Shaping a nanobody against a Geomicrobium transcriptional regulatory protein

The target is a transcriptional regulatory protein from Geomicrobium: MIRVLICEDDFRVANVHESLVGQFSSFKCVGKATNVQTMMDQINEQDIDLILLDLYLPDGLGVEQIMNVKAAAPNVDIIVITASDERDHVQQAIRYGVYDYIIKSHSFERLEQSLANYVSYFNLMNRSAPFDQEHIDQLLERSLKPESSDFSDLPKGIDGMTLQHVQQLLKAMAEGVTAEEMGENLGASRTTARRYLEYLIQLERAVAMPVYGVVGRPERKYFLK

The starting binder is a nanobody, numbered sequentially along its chain: QVQLVESGGGLVQAGGSLRLSCAASGSTFGYQVMGWYRQAPGKQRELVAAIVDDGIINYADSVKGRFTISRDNAKNTVYLQMNSLKPGDTAVYYCNLFLLYSGLTEDYWGQGTQVTVSS

Structure prediction before any mutation:
Amino acid sequence: MIRVLICEDDFRVANVHESLVGQFSSFKCVGKATNVQTMMDQINEQDIDLILLDLYLPDGLGVEQIMNVKAAAPNVDIIVITASDERDHVQQAIRYGVYDYIIKSHSFERLEQSLANYVSYFNLMNRSAPFDQEHIDQLLERSLKPESSDFSDLPKGIDGMTLQHVQQLLKAMAEGVTAEEMGENLGASRTTARRYLEYLIQLERAVAMPVYGVVGRPERKYFLK
Amino acid sequence: QVQLVESGGGLVQAGGSLRLSCAASGSTFGYQVMGWYRQAPGKQRELVAAIVDDGIINYADSVKGRFTISRDNAKNTVYLQMNSLKPGDTAVYYCNLFLLYSGLTEDYWGQGTQVTVSS
Repeated sequence: MIRVLICEDDFRVANVHESLVGQFSSFKCVGKATNVQTMMDQINEQDIDLILLDLYLPDGLGVEQIMNVKAAAPNVDIIVITASDERDHVQQAIRYGVYDYIIKSHSFERLEQSLANYVSYFNLMNRSAPFDQEHIDQLLERSLKPESSDFSDLPKGIDGMTLQHVQQLLKAMAEGVTAEEMGENLGASRTTARRYLEYLIQLERAVAMPVYGVVGRPERKYFLK
Repeated sequence: QVQLVESGGGLVQAGGSLRLSCAASGSTFGYQVMGWYRQAPGKQRELVAAIVDDGIINYADSVKGRFTISRDNAKNTVYLQMNSLKPGDTAVYYCNLFLLYSGLTEDYWGQGTQVTVSS
């Protein structure tokens, strides 16, 4: 059971994060804090394994507090979830050893993936048995894992980054996309684009429908499910 | 395009009750928080109650125990049951829909409904 503290001054965002954490049986939200002082008080009052940290807090910039948190609770991990994409904030957080850094405007799948990967990381870190080199390699690669855990068994000829790009284009094109149009947007052949689109249908993440034009046969258009 | 339509405001004597409703129309993606805010003349808009679609709820301290927020996800409608009303509850009440992780963080607001509590 991973004990999570949510540090976020917007209660609506905190409630969404609490809801997402609650969808995982391995996590338990043990508190919410709206400022740095309350976060530090809770760290000292109870056992916390993971902090979901927003950098913009009313009583200070949270990136400067990462070292204070680690000094007070050396075994606490941090996932930064913030609107900030500023270079200095990202660089400092990474150098301070946060587990992950997530920009709030990103899709919730990115945060879901980070939480799922953290479960595996936490379990490996808390083994009672000695680490071998393979365990160490797994621990060190966690922050560099591709965003494709939902696509970990991808078929040959399907690139995870391209697949994600196709999904994003489908989301942006609410009126639907033909395979030819998708190919034009990807810089790929119609056949390549169709392969990605049909794979998304196989995953139940897209649907295809006939759309009737003025004349001729209906066109096969693809929509995000 | 999301539209919010509030109803249920009006004039009531202190100690009375009102029920507000807010129906949301339009397509939405991402995580949703719906809620009620109020604004009295000359004051800033303040939270009354908010609910996530899985039932996590926040209340302002001034309304705890008197107001109840609920949600019908099938109708995309949020309700505010207001009991034991006080003259200090007099305000325009606004419905809010907050979307997170939909590509952009978005707030949608209703037009507001007047609640007046007479002494």

Structures and outcomes here are all computed: a prediction, not an assay, decides each verdict.

Which is predicted to bind more strongly, the parent or a mutant changing binder Phe98 to Tyr? Neither; they look equivalent. Either ring at this CDR3 position rests against target Arg12 and Val13, so the added hydroxyl seems tolerated. The pose shifts and binder Tyr31 reaches target Leu20, but the parent stays.

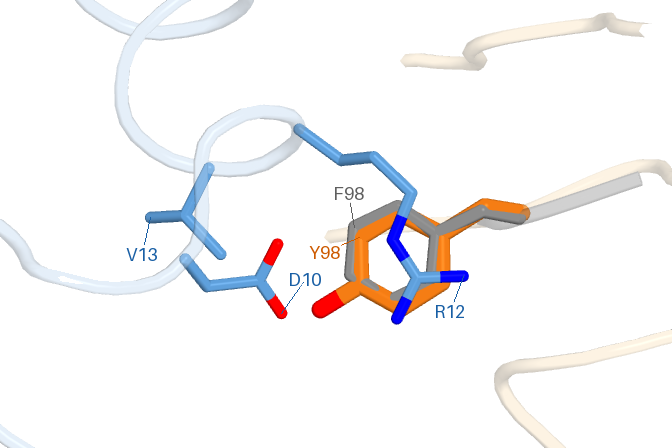
Binder Phe98 to Tyr beside target Asp10, Arg12 and Val13, with the old side chain gray, the new one orange and target residues blue. In every panel, a dashed line is a polar contact in that particular model; the text follows the consensus of the predictions, so the two can differ.

How does binder Phe98 to Tyr look when paired with Tyr101 to Thr? Poor; predicted binding deteriorates. Tyr98 adds a hydrogen bond to target Asp10. Further along CDR3, Thr101 gives up tyrosine's hydrogen bond to target His17 and its packing against His17, Lys104, Ser107, Phe108 and Leu111. Since Tyr98 alone is neutral, threonine or the pairing is the likely cause, though not necessarily through those lost contacts.

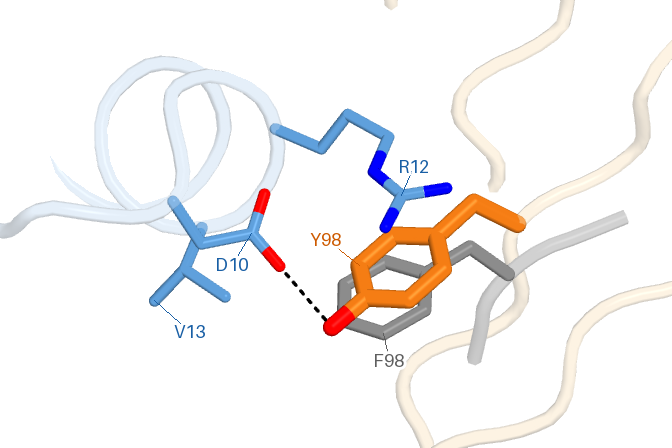
Binder Phe98 to Tyr in this double mutant, near target Asp10, Arg12 and Val13.

Is changing binder Val33 to Glu and Tyr101 to Leu favourable? No, the prediction is strongly unfavourable. In the parent, Val33 in CDR1 lies against target Arg12, and Tyr101 sits by target His17. Glutamate might seem a natural partner for arginine, but the mutant cannot be placed reliably, so contacts cannot tell us which change does the harm.

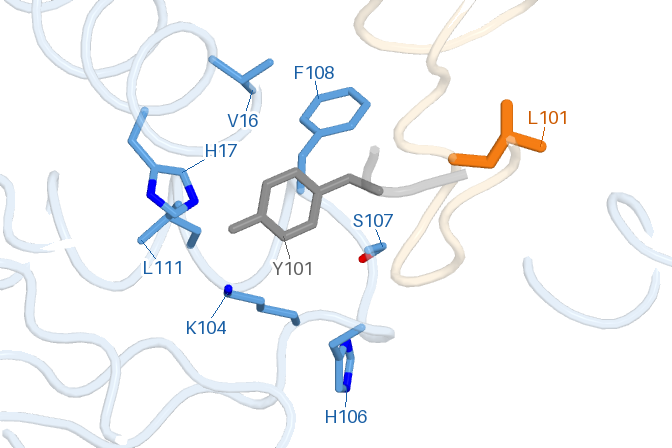
Binder Tyr101 to Leu, laid onto the parent's pose near target His17, Lys104 and Phe108.

Is predicted binding better after changing binder Asp53 to Ala and Thr105 to Ser, or not? Better, yes, and this mutant becomes the parent. Neither position 53 in CDR2 nor 105 in CDR3 holds a steady contact with the target, before or after. Removing a charge and a methyl group might help the loops settle, but the contacts do not explain the gain.

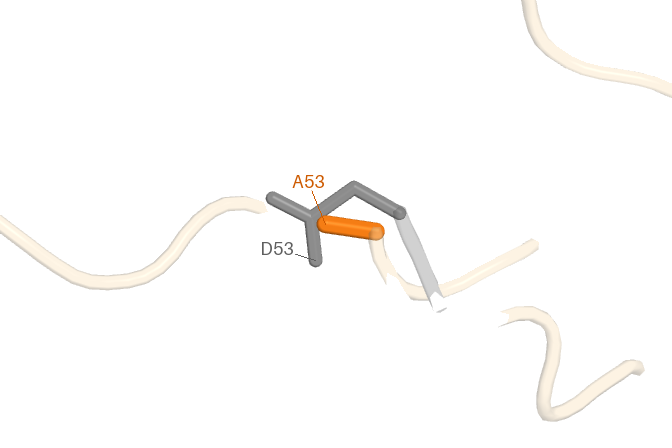
Binder Asp53 to Ala, with no target residue close enough to draw.

True or false: changing binder Tyr101 to Val would outperform the parent? False, the two are predicted to tie, and tyrosine stays. Valine loses the hydrogen bond to target His17 and the ring's packing. Meanwhile binder Tyr31 gains a hydrogen bond to target Glu112, and binder Leu100 meets target Phe108. These gains may compensate, which suggests the large ring is replaceable.

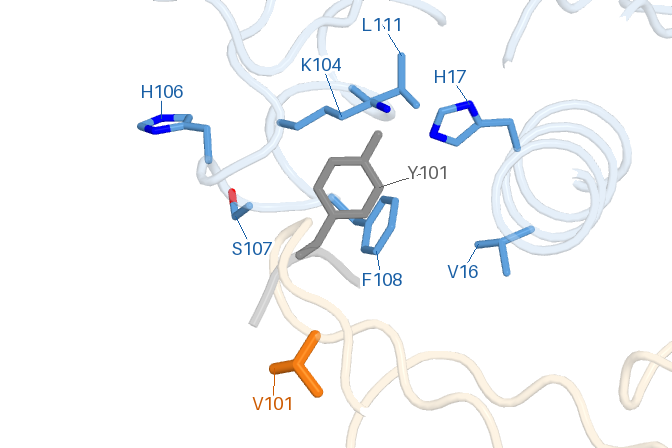
Binder Tyr101 to Val, near target His17, Lys104, Ser107 and Phe108.

Does modelled binding get worse or better on changing binder Asp54 to Met and Tyr101 to Lys? Worse, most likely. In CDR2, Met54 still touches target Ser19 but lacks aspartate's hydrogen bond to it. Lys101 leaves the target's His17 patch and only grazes its Glu184 and Asn185. The binder moves, bringing its Phe29 against target Met173, Val177 and Glu181, apparently without making up the losses.

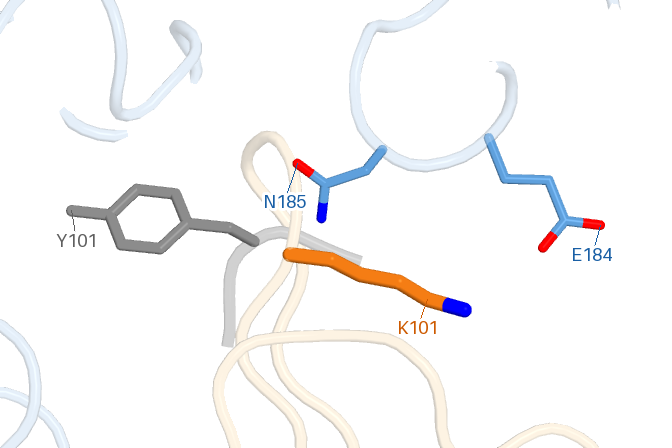
Binder Tyr101 to Lys near target Glu184 and Asn185, with the parent laid onto the new pose.

Which binds more strongly in the model, the parent or a mutant changing binder Tyr31 to Lys and Val52 to Gly? They look about equal, so the parent stays. Lys31 in CDR1 keeps contact with target Val16 and Phe108, plausibly through its hydrocarbon stem, but loses hydrogen bonds to target Ser19 and Gln23. Gly52 in CDR2 lets go of target Asn15. As the pose shifts, binder Ile56 leaves target Glu18, while a new hydrogen bond from binder Asn96 to target Arg12 may offset some of the cost.

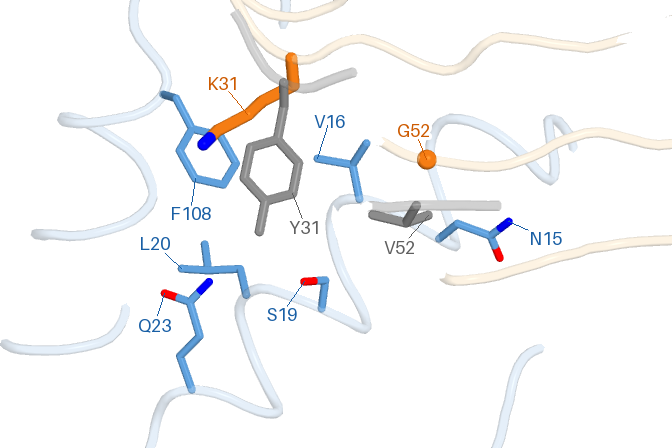
Binder Tyr31 to Lys and Val52 to Gly, near target Asn15, Val16, Ser19, Gln23 and Phe108.

How do binder Asn96 to Val and Tyr101 to Asp look together? Very poor; predicted binding deteriorates sharply. The parent's Asn96, in CDR3, only brushes target Arg12, while its Tyr101 lies against target His17 and Phe108. A charge may be costly beside that partly nonpolar patch, but the mutant has no dependable pose, and either change could be responsible.

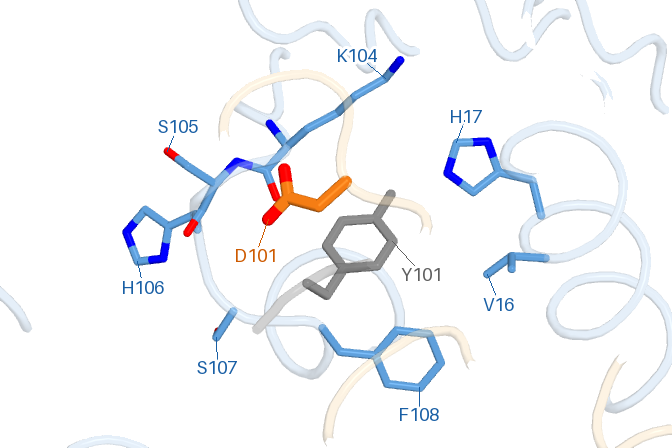
Binder Tyr101 to Asp, laid onto the parent's pose near target His17, Lys104 and Phe108.

Would you call changing binder Tyr101 to Asn and Ser102 to Gly favourable? Yes, it is predicted to be, and both changes carry forward. Asn101 trades the ring's contacts for a hydrogen bond to the backbone of target His106. Gly102 skims target Ser105 through Phe108, where serine had no steady contact. In the shifted pose, binder Tyr31 meets target Leu20 and binder Leu100 meets target Phe108. Glycine's flexibility may help the short amide reach the backbone, though neither change is tested alone.

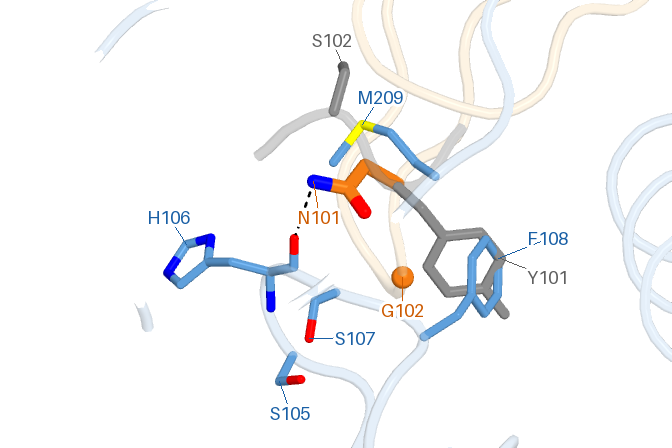
Binder Tyr101 to Asn and Ser102 to Gly near target Ser105 through Phe108, with the previous binder laid onto the new pose.

Is computed binding better after changing binder Tyr31 to Asp and Phe98 to Ala? No, it is far worse. In the parent, Tyr31 covers target Val16, Leu20 and Phe108, and Phe98 covers target Arg12 and Val13. Removing both rings probably strips away nonpolar packing, although the mutant's placement is too uncertain to confirm this.

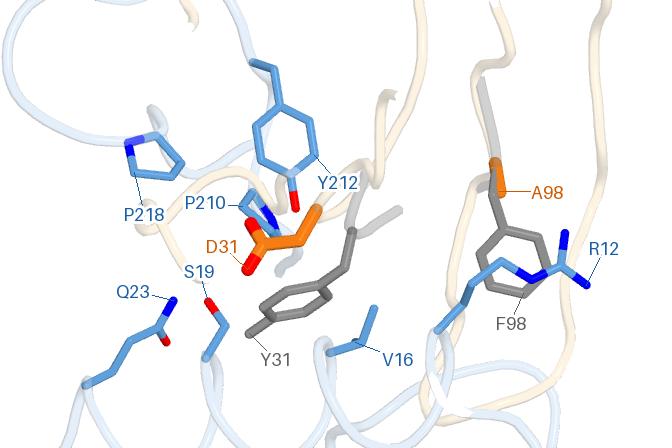
Binder Tyr31 to Asp and Phe98 to Ala, laid onto the parent's pose near target Arg12, Val16, Ser19 and Gln23.

True or false: changing binder Phe29 to Tyr and Asn101 to Ile would beat the parent? False, it is predicted to underperform by a wide margin. Position 29 in CDR1 makes no lasting contact with either ring. Isoleucine's side chain cannot replace asparagine's hydrogen bond to the backbone of target His106, and the pose shifts. That loss is a plausible cause, but Tyr29 cannot be ruled out.

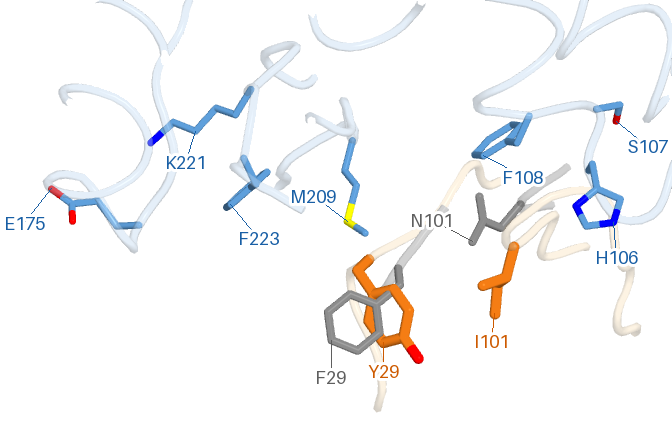
Binder Phe29 to Tyr and Asn101 to Ile, with target His106, Ser107, Phe108 and Met209 among the residues drawn.

Does predicted binding get worse or better on changing binder Asn58 to Thr? Most likely neither, and asparagine stays. Despite a shift in pose, threonine does the same job at this CDR2 position, leaning on target Phe11 and hydrogen bonding to target Asn15. Either small polar side chain seems to serve.

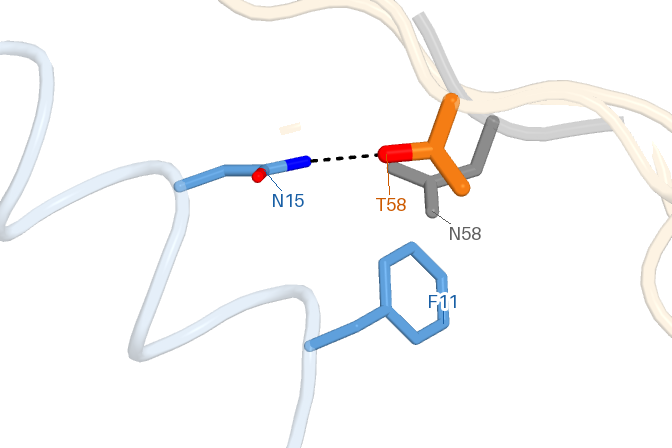
Binder Asn58 to Thr, beside target Phe11 and Asn15.

Which is expected to bind more strongly, the parent or a mutant changing binder Val52 to Thr? The mutant appears stronger, and it becomes the parent. Both side chains sit against target Asn15. Threonine keeps valine's branched shape while swapping a methyl for a hydroxyl, which may better suit that polar neighbour, although no new hydrogen bond appears.

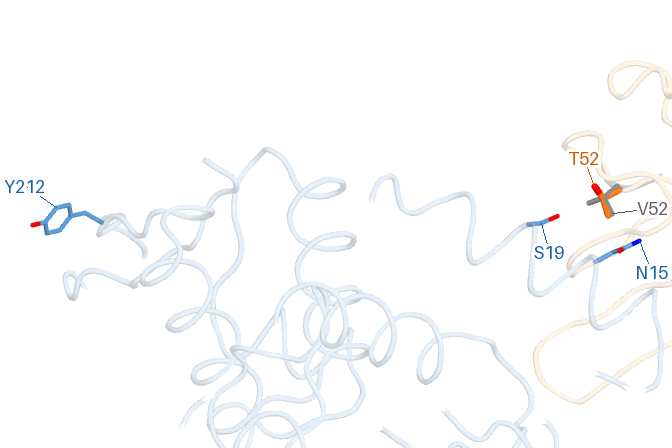
Binder Val52 to Thr, near target Asn15, Ser19 and Tyr212.

How does binder Asn96 to Ile look? Poor; binding weakens in the model. Both residues make only glancing contact with target Arg12, so the contacts leave the drop unexplained. A branched, nonpolar side chain may fit badly near that charge.

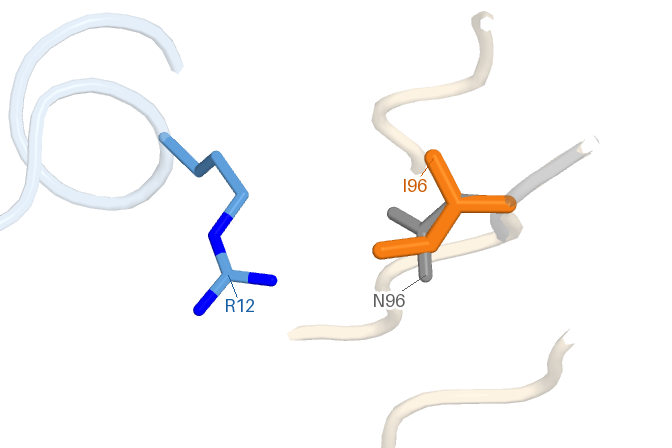
Binder Asn96 to Ile near target Arg12, with the parent laid onto the new pose.

Is changing binder Asn101 to Gln and Gly102 to Met favourable? No, the prediction is unfavourable. Gln101 loses the hydrogen bond to target His106 and the packing against target Ser107, merely grazing Phe108, while Met102 touches this loop only lightly. The pose moves, breaking the backbone hydrogen bond between binder Gly103 and target Ser105. Binder Tyr31 also loses its bond to target Gln23, and binder Asp54 its packing against target Ser19. The longer side chains may prevent the two loops from fitting closely.

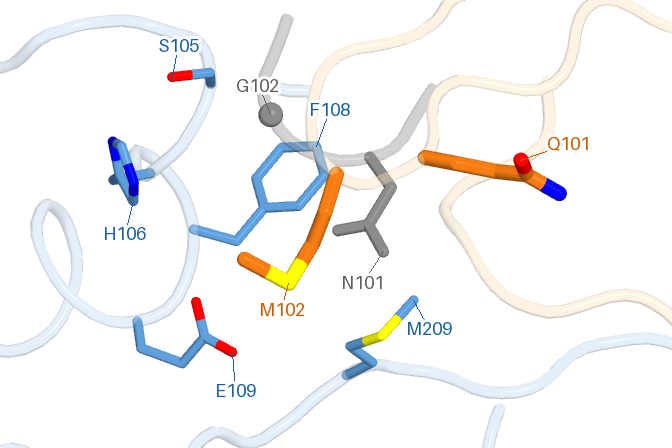
Binder Asn101 to Gln and Gly102 to Met near target Ser105, His106 and Phe108, with the parent laid onto the new pose.

The best design overall carries Val52 to Thr, Asp53 to Ala, Tyr101 to Asn, Ser102 to Gly and Thr105 to Ser. It has a confidently modelled interface and is predicted to bind far better than the start: QVQLVESGGGLVQAGGSLRLSCAASGSTFGYQVMGWYRQAPGKQRELVAAITADGIINYADSVKGRFTISRDNAKNTVYLQMNSLKPGDTAVYYCNLFLLNGGLSEDYWGQGTQVTVSS

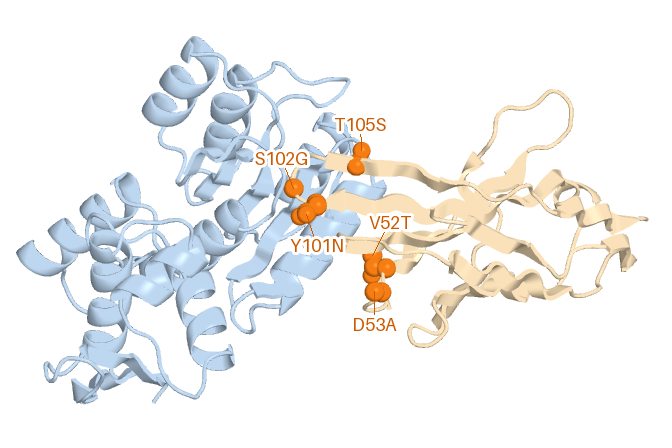
The final complex, with the target pale blue, the binder pale orange and side chains that differ from the start as orange spheres.

The predictions favour a binder that covers the target's nonpolar patches. Binder Tyr31, Phe98 and Leu100 together lie over target Arg12, Val13, Val16 and Phe108, with either Phe or Tyr serving at 98. Binder Leu47 and Ala50 meet target Phe11, while binder Val33 rests against target Arg12 and binder Asp107 forms a salt bridge with it, though these roles are not tested individually.

Around target Asn15 and Ser19, the predictions favour small polar binder residues: Thr52, Asp54 and Asn or Thr at 58, alongside the packing of Ile56. Against the target's Ser105 to Phe108 loop, they favour binder Asn101 with Gly102, in a CDR3 that hydrogen bonds to the target's backbone. Binder Ala53 and Ser105 help as a pair without steady contact.

On the binder, the predictions argue against isoleucine at 96, removing the rings at 31 and 98 together, and enlarging the Asn101 and Gly102 pair. Charged residues or the bulkier aliphatic ones at 101 also look risky, although each is seen only alongside another change.